The starting design is a 93-residue minibinder that rests its first two helices against a helix of the target, a nuclear transport factor 2 family protein from Xanthomonadales.

Target: MQRGPGEVSVRPYLIVLSCLLSAACARQPDDEAIRAAITAGAASIEAHRAKDVLDLATDDFVGNDGVDRAGLANIVRAQLLGANTIGVRIGSVTVELHGERAVARFDADITDSSGRWIADRATTLHFETGWRREGRAWRCYNAKWSDDRS

Starting design: GAKERVIALVEIMIDTLEYSIKKESNKGLPFVLQAIQWIIAIVKENGMPQAVLDAAKKLEAHVIKTIQGGGSVDAKKELLEATKEYRDFVKAN

The predicted pose of the binder on its target:
């Protein structure tokens, strides 16, 4: 049974909930999935959840200077061990889709705060990341990063 | 606790130096410097023994000297051994 067109009323939200459940079954567009993965990675850093960050990287991950997934794990863990509070802000993400692969480019502003001056410890990193579909998920198989001092 | 954080960071320094020696690449040396600077901060903030702080500052100076000297393989090997000695010292104290 259909409710009136284009209206959300104060009555029960059964129709709206049904539409949301149907949308929840639909496959997310690939560019939105990659942006969500990047955002989830940033949130995992802020939450000090190293495993969740590293789960975004493929087993054959390659980063700067050929650093592998184990080297990436060391970088992430050291940042989380060394910092009391980490803020991560992701700038605009550009996604180029190429079938089962993609390239995403973005800036990340990383702050380390001991509760005093976030701005005094800010670093901007420029990322170019390669993504590969693995099942229903997109995972990062390579990354290049640089700061403004290079 | 603080001791475990310090030891974990020292192990990461060791892994980074071993990789740097194997690949003959100095691009990880600034990261090694950052790690010892985090260690110094943790030691100070948590009231760890003065001897642990003094040894950390000595290791920091050694990292700086290695970087300033151009990061030769031999200099990195000496730094790696000093870093392992620091790890053992922290474990004992």
């Amino acid at each position: 049974m259909q409710r009136g067109p284009g209206e959300v009323s104060v009555r029960p939200y059964l129709i709206v909930l049904s539409c949301l459940l149907s949308a929840a079954c639909a496959r997310q567009p690939d560019d939105e999935a990659i942006r969500a993965a990047i955002t989830a990675g940033a949130a995992s850093i802020e939450a000090h959840r190293a495993k969740d960050v590293l789960d975004l990287a493929t087993d054959d991950f390659v980063g700067n200077d050929g650093v592998d997934r184990a080297g990436l794990a060391n970088i992430v863990r050291a940042q989380l061990l060394g910092a009391n509070t980490i803020g991560v802000r992701i700038g605009s993400v550009t996604v180029e889709l190429h079938g089962e692969r993609a390239v995403a480019r973005f800036d990340a502003d990383i702050t380390d705060s001991s509760g005093r001056w976030i701005a005094d410890r800010a670093t901007t990193l420029h990322f170019e990341t390669g993504w590969r579909r693995e099942g229903r998920a997109w995972r990062c198989y390579n990354a290049k990063w640089s700061d403004d001092r290079s | 606790g603080a001791k475990e954080r310090v030891i974990a960071l020292v192990e990461i320094m060791i892994d980074t130096l071993e990789y740097s020696i194997k690949k003959e690449s100095n691009k990880g040396l600034p990261f090694v410097l950052q790690a010892i600077q985090w260690i110094i901060a943790i030691v100070k903030e948590n009231g760890m023994p003065q001897a642990v702080l003094d040894a950390a500052k000595k290791l920091e100076a050694h990292v700086i000297k290695t970087i300033q000297g151009g990061g030769s393989v031999d200099a990195k090997k000496e730094l790696l051994e000093a870093t392992k000695e620091y790890r053992d010292f922290v474990k004992a104290n």

On the binder's first helix, Arg5, Ala8, Leu9 and Ile12 cover target Asn74, Arg77, Ala78 and Leu81. On its second, Phe31 and Trp38 meet target Ile75, Ala78, Gln79 and Gly82, and the intervening loop reaches target Asp65. All structures and binding effects described here are computed predictions, not experimental measurements. Each mutant is made from and compared with the current lead, the best design so far.

The first mutant combines Ile12Thr and Glu45Tyr. Binder Ile12 lies against target Asn74, Arg77 and Ala78, while Glu45, on the binder's second helix, grazes target Asn84. The predicted effect on binding is strongly detrimental. No reliable bound arrangement emerges, and the loss of a hydrophobic side chain cannot be separated from the loss of an acidic one.

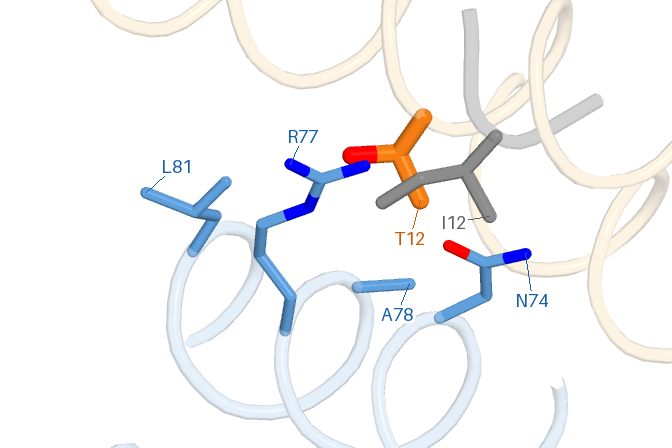
Ile12Thr beside target Asn74, Arg77 and Ala78, with the old side chain gray, the new one orange and target residues blue. These views use one predicted model apiece and draw its polar contacts as dashes; some don't hold up in repeat predictions, and the text doesn't count them.

Lys27Leu replaces the binder loop residue that forms a salt bridge with target Asp65. In predicted binding, this mutant underperforms the current lead. Its placement is uncertain, but leucine may give up the charge pairing without supplying a useful contact in return.

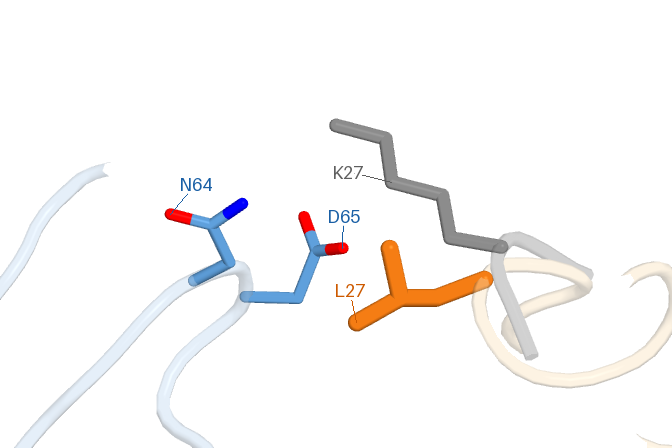
Lys27Leu laid onto the earlier design's pose, near target Asn64 and Asp65.

Glu45Lys reverses the charge of the binder residue that brushes target Asn84. There is reason to expect that it makes binding much weaker. The complex cannot be modelled with confidence, and so slight an original contact does not explain the loss, though a positive charge may be unwelcome here.

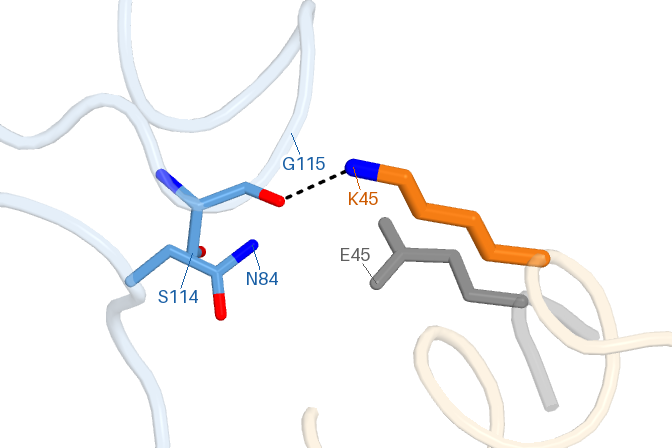
Glu45Lys near target Asn84, Ser114 and Gly115.

Leu9Gly removes the first-helix side chain that rests on target Ala78 and Leu81. The mutant is predicted to be a weaker binder than the current lead. It has no dependable pose; glycine probably leaves this nonpolar patch uncovered and may also loosen the helix.

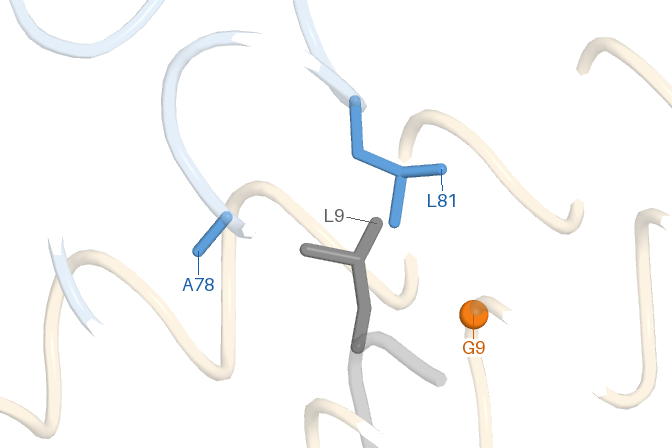
Leu9Gly opposite target Ala78 and Leu81.

Leu9Lys exchanges the same leucine, the partner of target Ala78 and Leu81, for a long, charged residue. The computed effect on binding is highly unfavorable. The binder again lacks a well-defined position, plausibly because burying a charge against nonpolar side chains is costly.

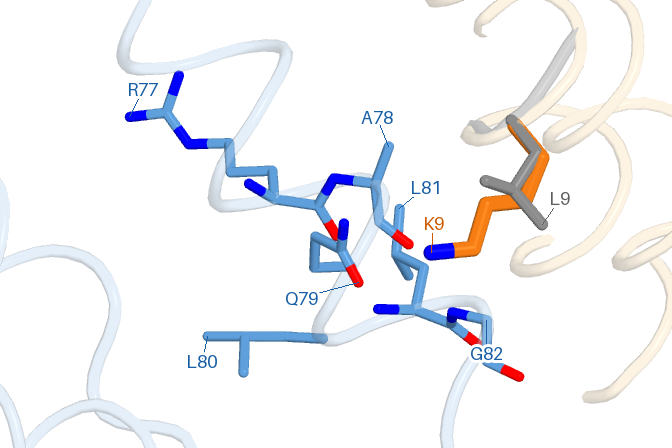
Leu9Lys laid onto the earlier design's pose, along target Arg77 through Gly82.

Gly28Met adds a side chain early in the binder's second helix, where glycine makes no consistent contact with the target. In modelled binding this mutant outperforms the current lead, and the edit is carried forward. Met28 settles against target Gly71 and Ile75, probably extending the hydrophobic interface. Elsewhere, binder Asp15 gains a salt bridge to target Arg77, and binder Tyr19 meets and hydrogen-bonds to target Asp68, while binder Arg5 loses its packing against target Leu81.

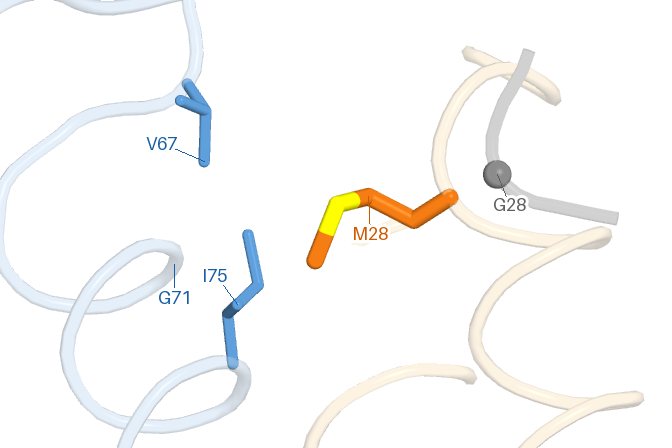
Gly28Met with target Val67, Gly71 and Ile75.

Glu45Asp shortens a binder side chain that now skims target Asn84, Ser114 and Arg116. Binding is expected to be about as strong as before, and the edit is not kept. Asp45 stays in light contact with target Ser114 and Arg116. Taken with the lysine result, this suggests that charge matters more than length here, perhaps because of the nearby arginine.

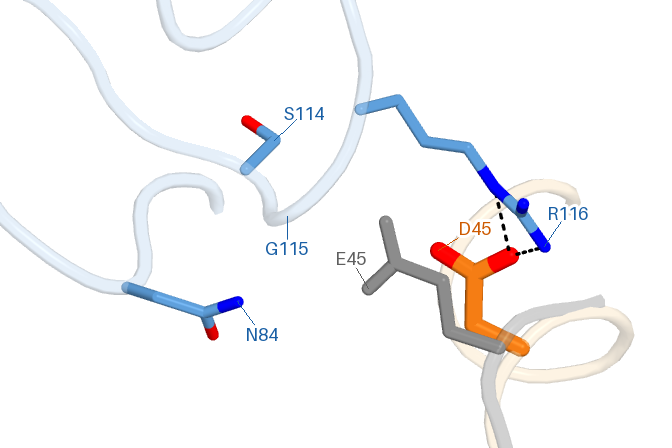
Glu45Asp near target Asn84, Ser114 and Arg116.

Arg5His alters a first-helix residue that hydrogen-bonds to target Asn84 and to the backbone of target Leu81. The result is a weaker predicted binder than the current lead. His5 keeps the backbone bond and leans on Leu81, and binder Ile42 gains contact with target Arg116. The bond to target Asn84 is absent, however, which suggests that arginine's longer reach is useful.

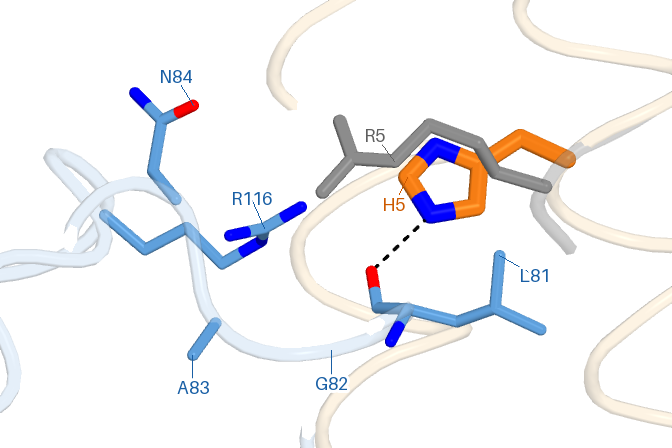
Arg5His with target Leu81, Asn84 and Arg116.

Ile12Val trims a carbon from the binder side chain lying on target Asn74, Arg77 and Ala78. Its predicted effect on binding is favorable, and the mutant becomes the current lead. Val12 touches the same residues, while binder Phe31 loses contact with target Asn74 and Ala78. The smaller hydrophobic group may fit more comfortably, but the contacts do not account for the gain.

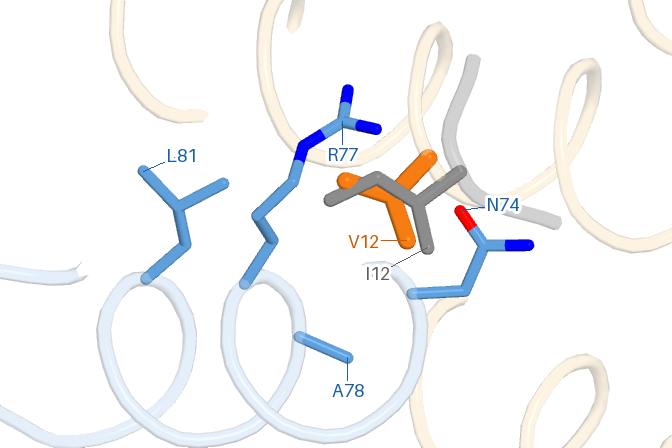
Ile12Val facing target Asn74, Arg77 and Ala78.

Trp38Phe reduces the size of a second-helix aromatic residue that sits against target Ala78, Gln79, Gly82 and Arg116. The mutant's computed binding surpasses that of the current lead, so the edit is retained. Phe38 keeps these partners except Arg116, and binder Glu45 gains a hydrogen bond to target Asn84. A single ring may be enough to cover the shallow surface at target Gly82 while letting neighboring polar groups meet.

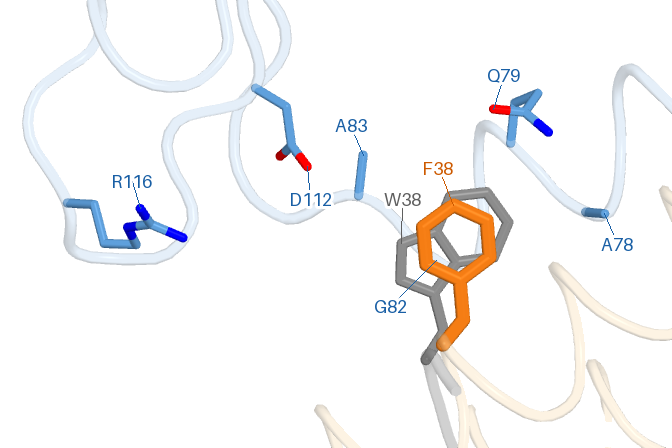
Trp38Phe with target Ala78, Gln79, Gly82 and Arg116.

The next mutant pairs Glu11Gln with Phe38Thr. Glu11, on the binder's first helix, only just reaches target Arg77, whereas binder Phe38 covers target Ala78, Gln79 and Gly82. There is reason to expect that the pair weakens binding. Gln11 keeps its marginal contact, but Thr38 reaches only Gly82. Binder Arg5 and Glu45 lose their hydrogen bonds to target Asn84, and Arg5 also releases the backbone of target Ala83 and approaches the like charge of target Arg116. Loss of the ring is the likelier cause, although neither edit is tested alone.

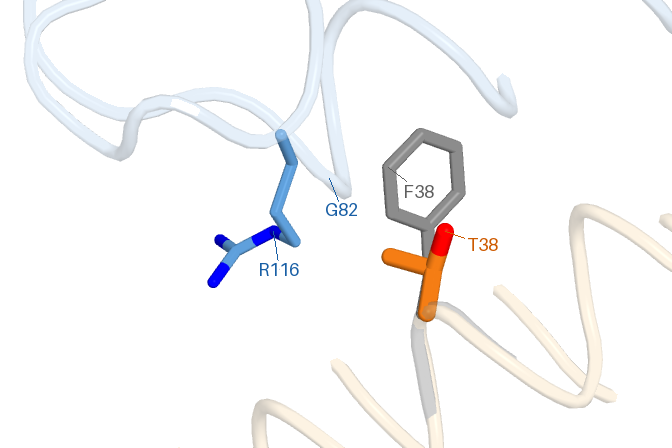
Phe38Thr near target Gly82 and Arg116, with the old binder laid onto the new pose.

Lys27Tyr and Phe31Leu change the binder's loop and second helix together. In the current lead, Lys27 touches target Asp65 without the earlier salt bridge, and Phe31 rests on target Ile75. This mutant is predicted to be a stronger binder, and both edits are carried forward. Tyr27 spreads over target Asn64, Asp65 and Val67, and Leu31 fits against target Asn74, Ile75 and Ala78, while binder Arg5 loses its hydrogen bond to the backbone of target Ala83. Broader packing could explain the gain, but it cannot be assigned to either edit.

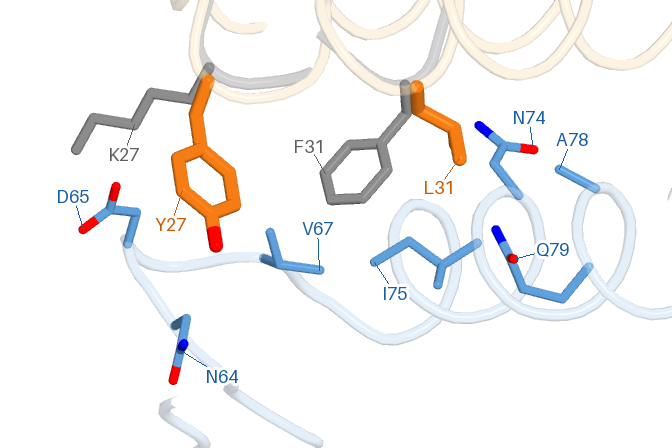
Lys27Tyr and Phe31Leu with target Asn64, Asp65, Val67, Asn74, Ile75 and Ala78.

Tyr19Lys replaces a first-helix residue that lies across target Asp68, Ala70 and Gly71 and hydrogen-bonds to both the side chain and backbone of Asp68. Its modelled binding falls short of the current lead's. Lys19 merely grazes Ala70. Binder Asp15 trades its salt bridge with target Arg77 for a hydrogen bond to target Asn74, and binder Val12 leaves target Ala78. A positive charge near the aspartate appears to be a poor substitute for tyrosine's ring and hydroxyl.

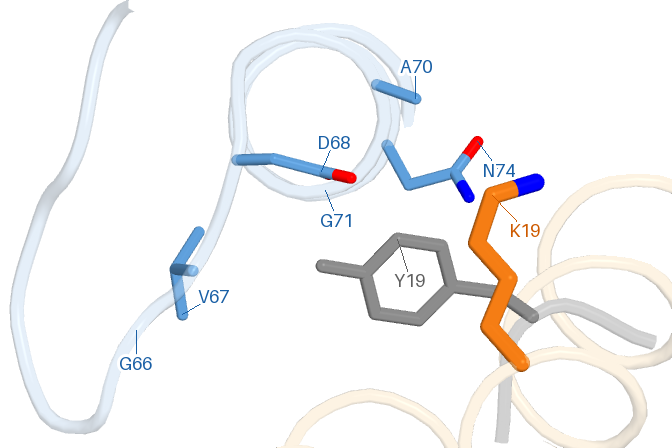
Tyr19Lys near target Asp68, Ala70 and Gly71.

Leu9Tyr and Tyr19Arg both fall on the binder's first helix, where the leucine contacts target Ala78 and Leu81 and the tyrosine engages target Asp68, Ala70 and Gly71. Their joint effect on binding is predicted to be severely detrimental. No trustworthy pose is obtained. Crowding at position 9 and loss of the ring at position 19 are both plausible causes.

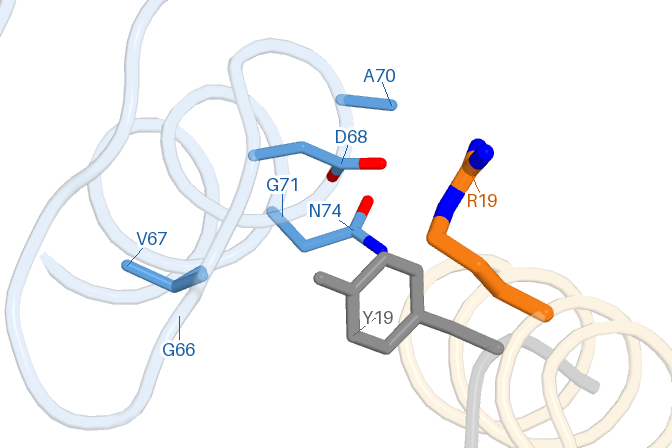
Tyr19Arg near target Asp68, Ala70 and Gly71.

Leu9Gly is then combined with Tyr27Phe. Binder Leu9 sits on target Ala78 and Leu81, and binder Tyr27 on target Asn64, Asp65 and Val67. In predicted binding, the mutant underperforms the current lead by a wide margin. Phe27 preserves the tyrosine's contacts, but Gly9 scarcely reaches Leu81. Binder Ala8 loses contact with that leucine, and binder Val12 shifts toward it and away from target Asn74. Leu9Gly, already unfavorable alone, is the likelier cause, though the missing hydroxyl may contribute.

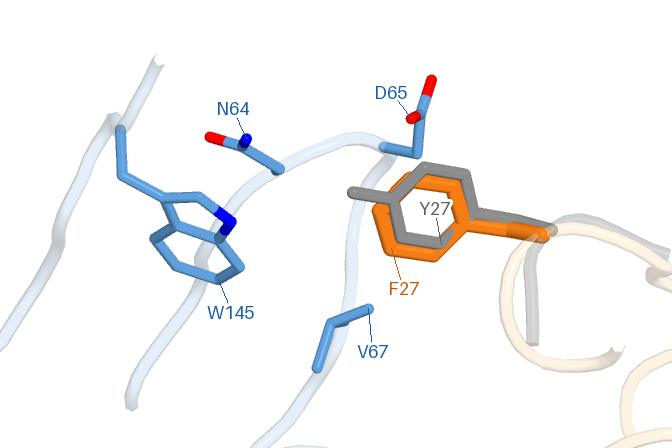
Tyr27Phe with target Asn64, Asp65, Val67 and Trp145.

The best design overall carries Ile12Val, Lys27Tyr, Gly28Met, Phe31Leu and Trp38Phe. It is predicted to bind far better than the starting design, with a confidently modelled interface.

Final design: GAKERVIALVEVMIDTLEYSIKKESNYMLPLVLQAIQFIIAIVKENGMPQAVLDAAKKLEAHVIKTIQGGGSVDAKKELLEATKEYRDFVKAN

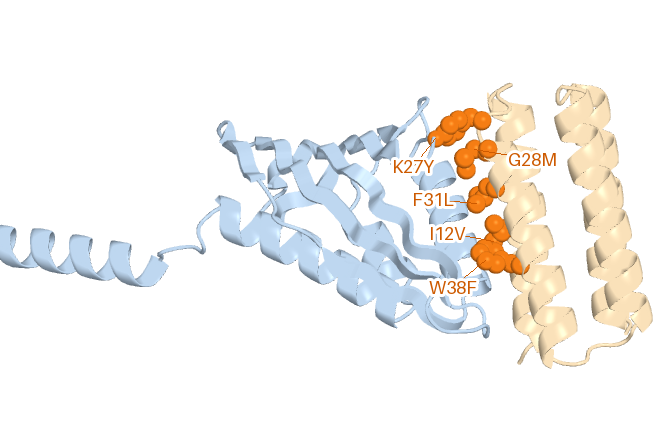
The final complex, with the target pale blue, the binder pale orange and side chains that differ from the start as orange spheres.

Against this target, the predictions favor close hydrophobic coverage of its helix from Gly71 to Gly82. The binder supplies this with leucine at position 9, a compact valine at 12, methionine at 28 and phenylalanine at 38. Leucine at 31 and tyrosine at 27, which extends coverage to target Asn64, Asp65 and Val67, are favored as a pair.

Around this core, the predictions prefer binder Tyr19 against target Asp68, binder Arg5 reaching target Leu81 and Asn84, and an acidic residue at binder position 45. Binder Asp15, Lys23 and Gln34 add modelled polar links to target Arg77, Asp68 and Gln79, respectively, but remain untested by edits. The single edits argue against glycine or lysine at binder position 9, lysine at 19 or 45, histidine at 5 and leucine at 27. Threonine at 12 or 38 also looks unfavorable, though only on the evidence of paired edits.